Mutations in a minibinder against a Curvibacter acyl carrier protein

The target is an acyl carrier protein from Curvibacter, with this sequence: MNIEHQVQQILIDKFHVDRALIQPGATLQDLGLDSLSLMEFVFALEDAFTVRIPEERVESARERLTLEELCSIIREHVGQHSAA

The site is a largely helical surface where target L36, M39 and F43 form a hydrophobic strip, bordered by the acidic target residues D34, E40, E46, D47, E55 and E59.

The starting design is a 94-residue minibinder: SLPWLMDMLGRFYEMVRRFAEENPNKERVIWRVYGRAMRKIARAVRRLGVYSPEMEDRVDKIFVKSLWRIYRIARRPDGEEEEEEEEEEEDDDN

Backbone model:
Amino acid sequence: MNIEHQVQQILIDKFHVDRALIQPGATLQDLGLDSLSLMEFVFALEDAFTVRIPEERVESARERLTLEELCSIIREHVGQHSAA
Amino acid sequence: SLPWLMDMLGRFYEMVRRFAEENPNKERVIWRVYGRAMRKIARAVRRLGVYSPEMEDRVDKIFVKSLWRIYRIARRPDGEEEEEEEEEEEDDDN
Repeated sequence: MNIEHQVQQILIDKFHVDRALIQPGATLQDLGLDSLSLMEFVFALEDAFTVRIPEERVESARERLTLEELCSIIREHVGQHSAA
Repeated sequence: SLPWLMDMLGRFYEMVRRFAEENPNKERVIWRVYGRAMRKIARAVRRLGVYSPEMEDRVDKIFVKSLWRIYRIARRPDGEEEEEEEEEEEDDDN
């Protein structure tokens, strides 16, 4: 399952973000999300991936948090097991 | 501005309502956090006015902080209600 594809799908389906705006390195602010939409988006991701995204990771980077960074945070916390 | 505030208040309410619906065993505490946030927002509007960008910034932070708190409450095991941290106390002359 590709985290990046799931995140994009959530942005399109739940937040009605234009697919053209979803680009590598786009920040959450670039996507047109205000503070409440950003919070709703973060919580939707936590629910979809069963992860906890630390408040400080989001709040310290808010305007510059990119989709790439967010996916990295999710990957970090999903706890994907080593191929063993 | 007043249109901004009204829009944000409505959206904030809907998010809180969803948390309460999804966590009925925490509903009372979740709505208590909401009520506290609303009182803080009213105070900020009263002090700074509805045309103040400073008011909008302060209120926005109240929304964000309250949602993170509600989120943590929703994920807590049952029975932790009494150990809620009280928010900042303003011991100003008001």

It meets the site with helices 1 and 3. All structures and outcomes described here are computed predictions, and none is an experimental measurement. Each round compares a variant with the reference, the best design up to that point. Target residues are labelled as such, and all others belong to the binder.

In round 1, the binder with V64Y is predicted to roughly match the reference. In helix 3, valine rests on target M39, and tyrosine keeps that contact while reaching target R62. Elsewhere, packing extends around target D34, S35 and L36, but R11 loses its hydrogen bond to target S37. These changes may offset one another, and the starting design stays.

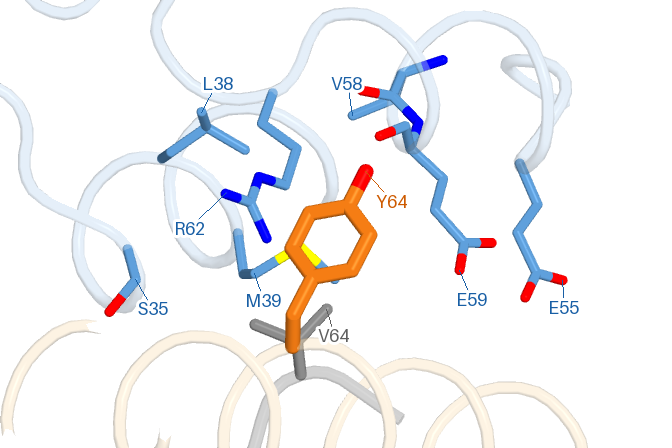
V64Y is shown near target M39 and R62, with the old side chain gray, the new one orange and target residues blue. The close-ups each come from a single predicted structure, whose polar contacts are dashed; only those that persist from model to model count as bonds in the text.

The main point about L67F+R72L, in round 2, is that it greatly weakens the modelled interaction. Within helix 3, L67 lies against target M39 and F43, whereas R72 only grazes target R52. The variant cannot be placed reliably on the target and is dropped. Phenylalanine may crowd the hydrophobic strip, although neither mutation is tested alone.

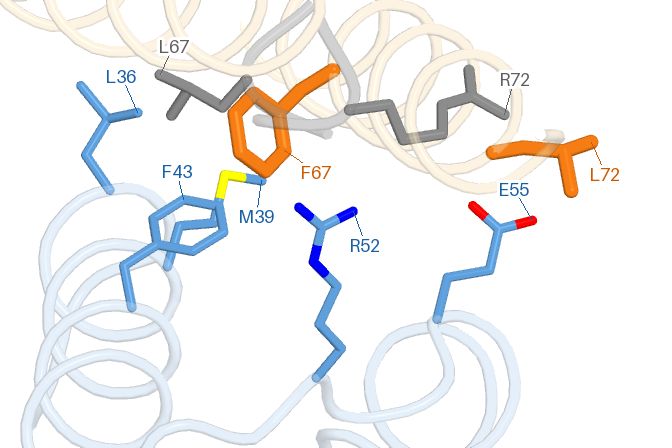
L67F+R72L is shown with target M39, F43 and R52.

In round 3, the R18V+R75S variant shows essentially unchanged predicted binding and is not kept. R18V removes a salt bridge from helix 1 to target E40. In helix 3, R75S gives up most of the packing on target R52 but also removes a close pairing of positive charges. Either both arginines matter little, or the losses and gains cancel.

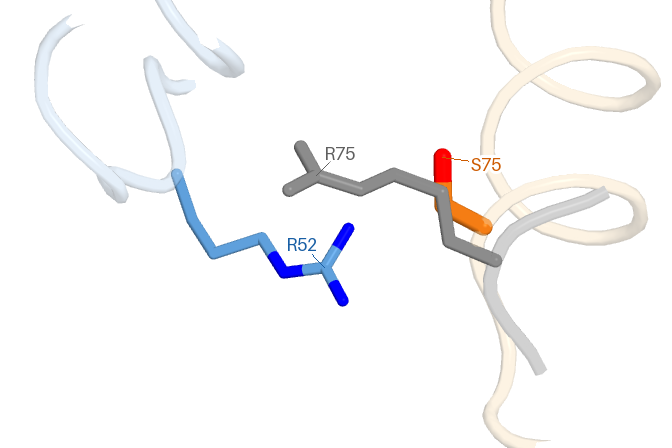
R75S is shown near target R52, with the old binder laid onto the new pose.

With L67N, in round 4, the binder's computed hold on the target loosens sharply. A small polar amide replaces the leucine that covers target M39 and F43, and no dependable binding arrangement emerges. Burying an amide without hydrogen-bond partners is costly, which suggests that this position needs a nonpolar side chain. Leucine stays.

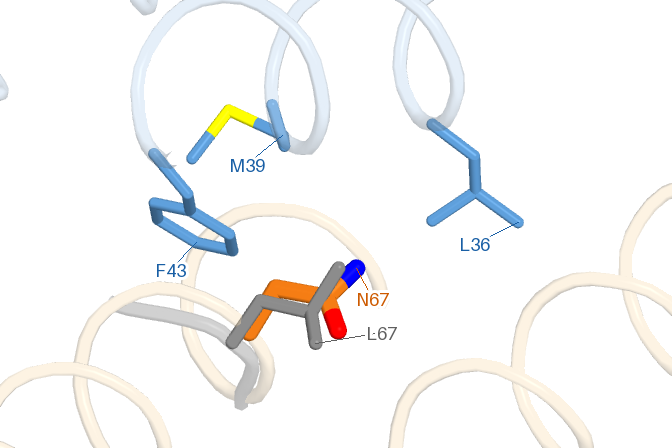
L67N is shown with target L36, M39 and F43.

Against the reference, V64M+R69K likely wins on predicted binding in round 5. Where valine touches only target M39, the longer, flexible methionine also reaches target S35 and E59. M8, F12 and D60 gain packing, while M15 leaves target M39 and F43. Position 69, also in helix 3, makes no lasting contact before or after, so methionine is the more plausible cause, though it is not isolated. Both mutations enter the reference.

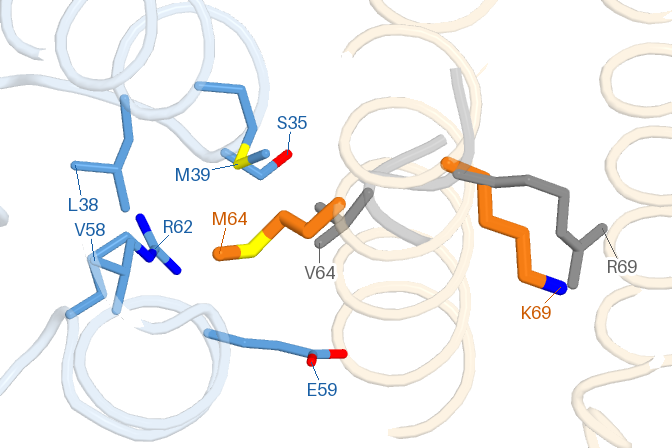
V64M+R69K is shown with target S35, M39 and E59.

In round 6, K65Y has no appreciable effect on predicted binding. The helix 3 lysine lies against target E59, which tyrosine only brushes. That contact appears to contribute little, and the reference keeps K65.

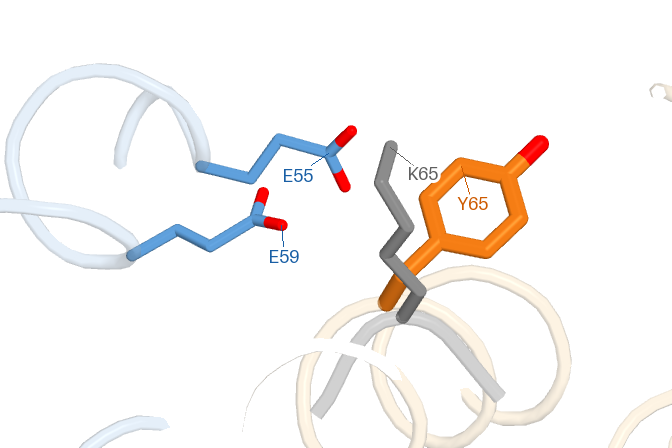
K65Y is shown beside target E55 and E59.

In round 7, the binder with L67I is expected to underperform the reference. Isoleucine still meets target M39 and F43, although nearby Y71 loses a hydrogen bond to target D47. Hydrophobicity alone seems insufficient here: isoleucine branches closer to the backbone and may fit the strip, or the helix, less well. Leucine is retained.

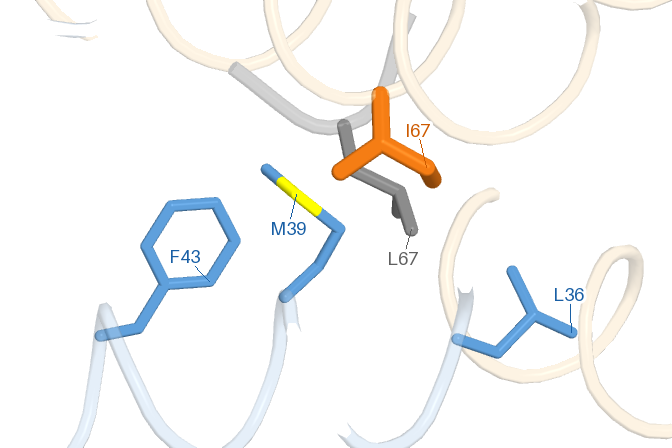
L67I is shown against target L36, M39 and F43.

The finding for W68N, in round 8, is that it severely weakens the predicted interaction. The helix 3 tryptophan spreads across target M39, V42, F43, E46, I53, E55 and V58. Asparagine instead touches target E59 and hydrogen-bonds to target R62. The binder shifts, separating L67 from target F43 and R18 from target E40. The broad indole ring probably anchors the helix, and it stays.

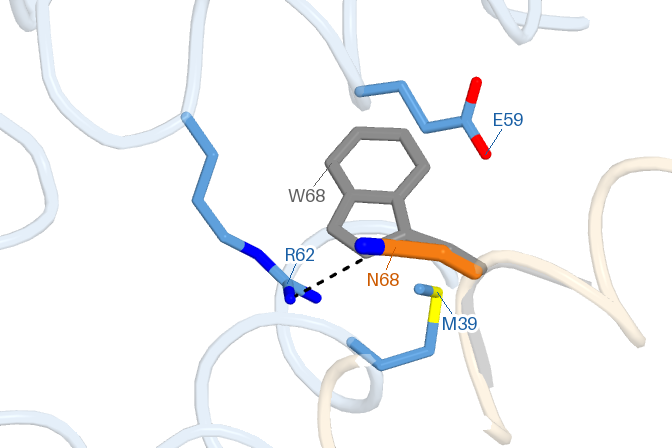
W68N is shown with target M39, E59 and R62, with the old binder laid onto the new pose.

In round 9, the Y71L variant shows about the same computed binding and is not adopted. The helix 3 tyrosine contacts target F43 and E46 and hydrogen-bonds to target D47, while leucine retains only target F43. The hydrogen bond therefore looks dispensable, making its loss a doubtful explanation for round 7.

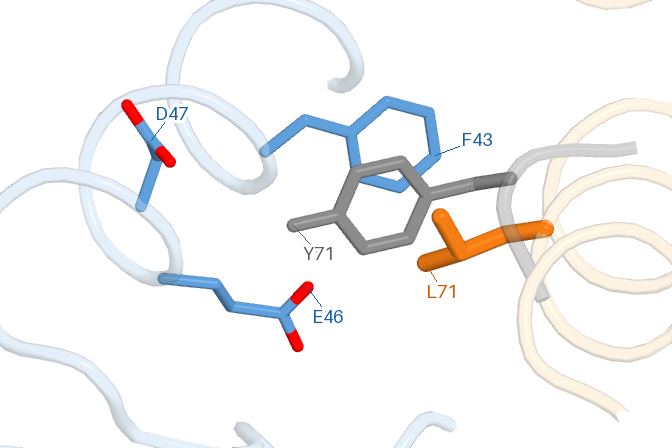
Y71L is shown with target F43, E46 and D47.

With M64F+L67V, in round 10, the modelled hold on the target loosens. Phenylalanine keeps target M39 and E59 and touches target E55 and V58, but gives up target S35. Valine still contacts target M39 and F43, yet is shorter than leucine and branched like isoleucine. A poorer fit at position 67 would agree with round 7, but either mutation could be responsible. Neither is kept.

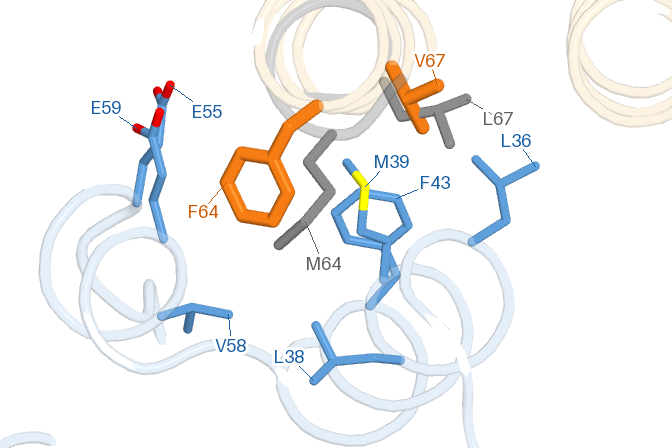
M64F+L67V is shown with target M39, F43, E55, V58 and E59.

Against the reference, G10P+M64V likely loses on predicted binding in round 11. The return to valine preserves contact with target M39 and E59, but both position 64 and D60 stop packing against target S35. Position 10 has no persistent target contact as either residue, though proline could distort helix 1, and D7 now sits near the like-charged target D34. Both mutations may contribute, and the pair is discarded.

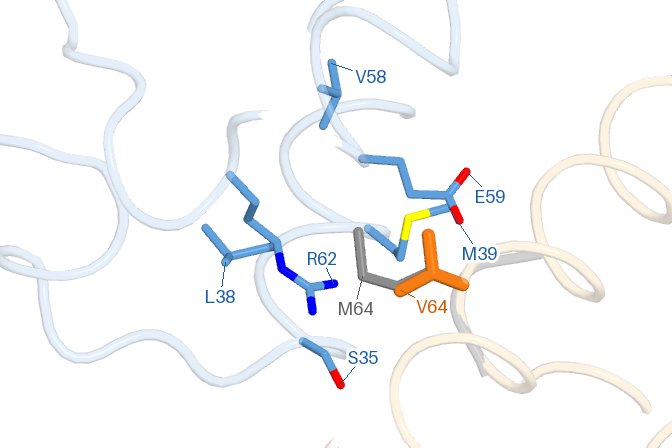
M64V is shown with target S35, M39 and E59.

In round 12, R11P weakens predicted binding. From helix 1, arginine forms a salt bridge with target D34, leans on target L36 and hydrogen-bonds to target S37. Proline leaves only a glancing contact with target L36. The lost polar contacts probably matter, perhaps along with strain in the helix, and R11 stays.

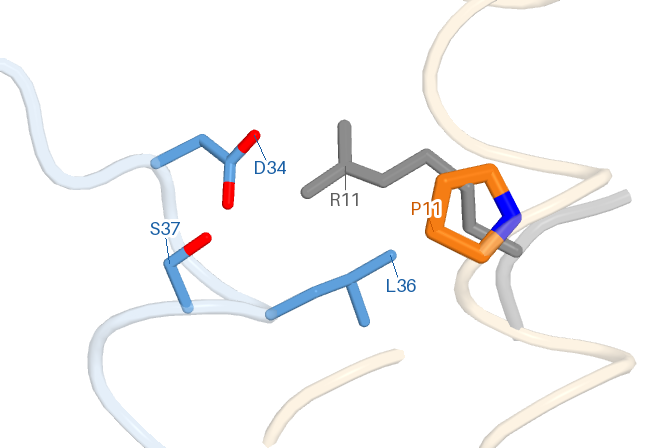
R11P is shown with target D34, L36 and S37.

In round 13, the binder with Y51P is predicted to outbind the reference. Position 51 lies in a loop, where neither residue engages the target steadily, so direct contacts do not explain the result. Elsewhere, D57 gains a salt bridge to target R62 and W68 gains packing against target E59. Proline may stiffen the loop and help position helix 3. Y51P is carried forward.

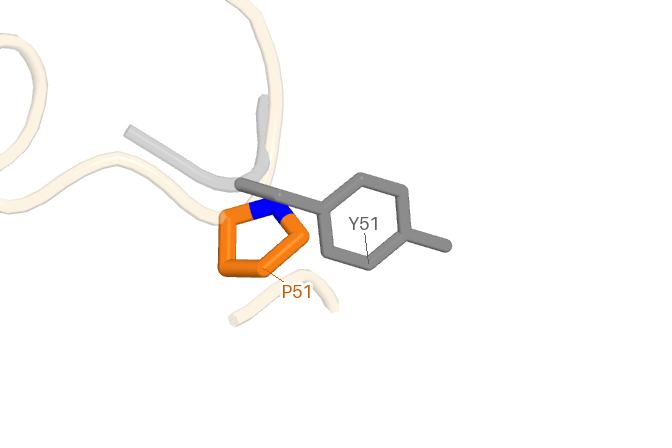
Y51P is shown with no target residue close enough to be drawn.

What matters about R11W, in round 14, is that it greatly weakens the computed interaction. In the reference, arginine pairs with target D34 and rests on target L36, whereas the variant finds no convincing placement. Tryptophan lacks the complementary charge and may be too bulky for this polar edge. The reference is unchanged.

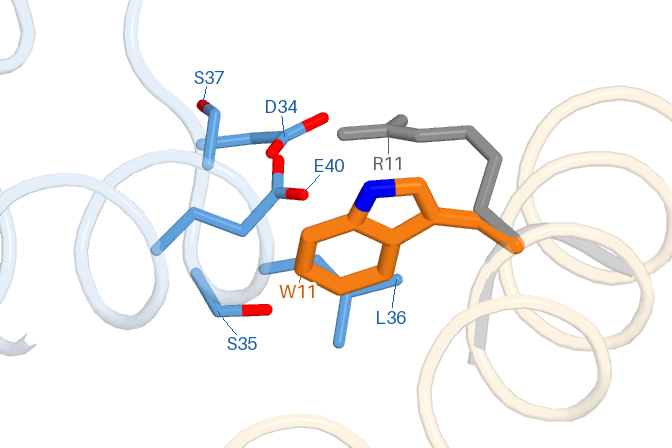
R11W is shown near target D34, L36 and S37, with the variant laid onto the earlier design's pose.

In round 15, the Y71R variant shows improved predicted binding. Like tyrosine, arginine lies along target F43 and E46. In place of the hydrogen bond to target D47, it forms salt bridges with target E46 and D47 and a hydrogen bond to the backbone of target F43. K65 also switches its salt bridge from target E59 to target E55. Since leucine merely ties here, the gain plausibly comes from adding positive charge while preserving packing. Y71R joins the reference.

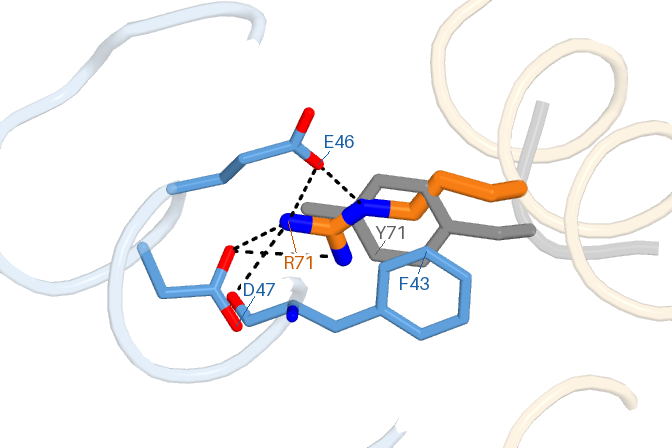
Y71R is shown with target F43, E46 and D47.

With F63Y+K65R, in round 16, the predicted hold on the target becomes far looser. In helix 3, tyrosine contacts target L36 as phenylalanine does, while R65 loses the lysine's salt bridge to target E55 and only skims target E59. A hydroxyl in nonpolar surroundings may be costly, and the tolerance of K65Y points toward F63Y. That test used an earlier reference, however, so the cause remains open. Neither mutation is kept.

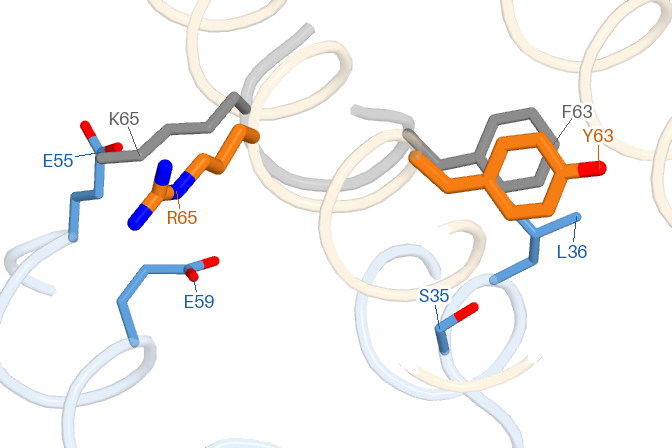
F63Y+K65R is shown with target L36, E55 and E59.

Against the reference, R11V likely loses on modelled binding in round 17 and is set aside. Valine maintains packing with target L36 but cannot replace the salt bridge to target D34 or the hydrogen bond to target S37. Proline, tryptophan and valine all fall short here, suggesting that arginine's charge and reach are what count.

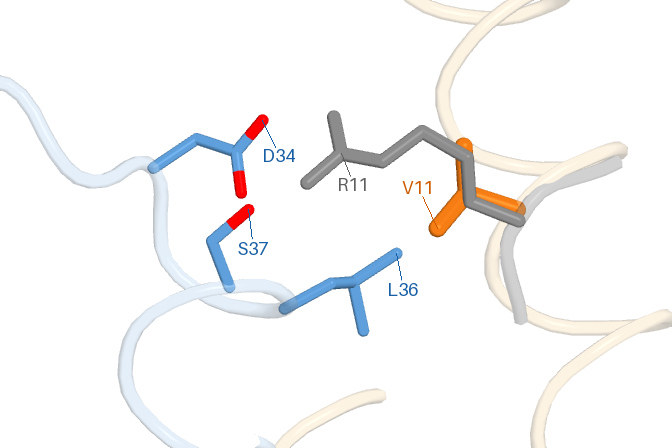
R11V is shown with target D34, L36 and S37.

The best design overall carries Y51P+V64M+R69K+Y71R, has a confidently modelled interface and is predicted to bind far better than the start. Its sequence is: SLPWLMDMLGRFYEMVRRFAEENPNKERVIWRVYGRAMRKIARAVRRLGVPSPEMEDRVDKIFMKSLWKIRRIARRPDGEEEEEEEEEEEDDDN

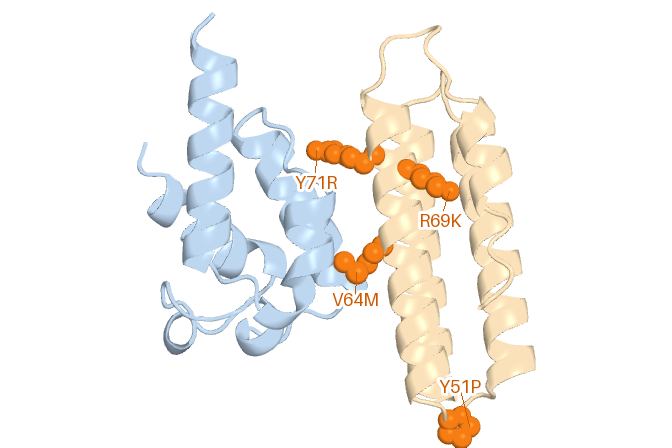
The final complex is shown with the target pale blue, the binder pale orange and the side chains of Y51P+V64M+R69K+Y71R as orange spheres.

For this target, the predictions favor a closely fitted hydrophobic center flanked by complementary charges. The center needs leucine at position 67, against target M39 and F43, and a broad tryptophan at 68, extending to target V42 and V58. Flexible methionine at 64 and nonpolar phenylalanine at 63 also appear suitable, though that evidence comes from paired mutations. At the flanks, arginine is favored at 11, facing target D34, and at 71, facing target E46 and D47. Proline at loop position 51 seems to help indirectly, while positions 18, 65 and 75 tolerate some change. The predictions argue against small polar residues at 67 or 68, branching near the backbone at 67 and loss of the arginine at 11. More tentatively, they disfavor an aromatic ring at 67, a hydroxyl at 63 and proline within helix 1.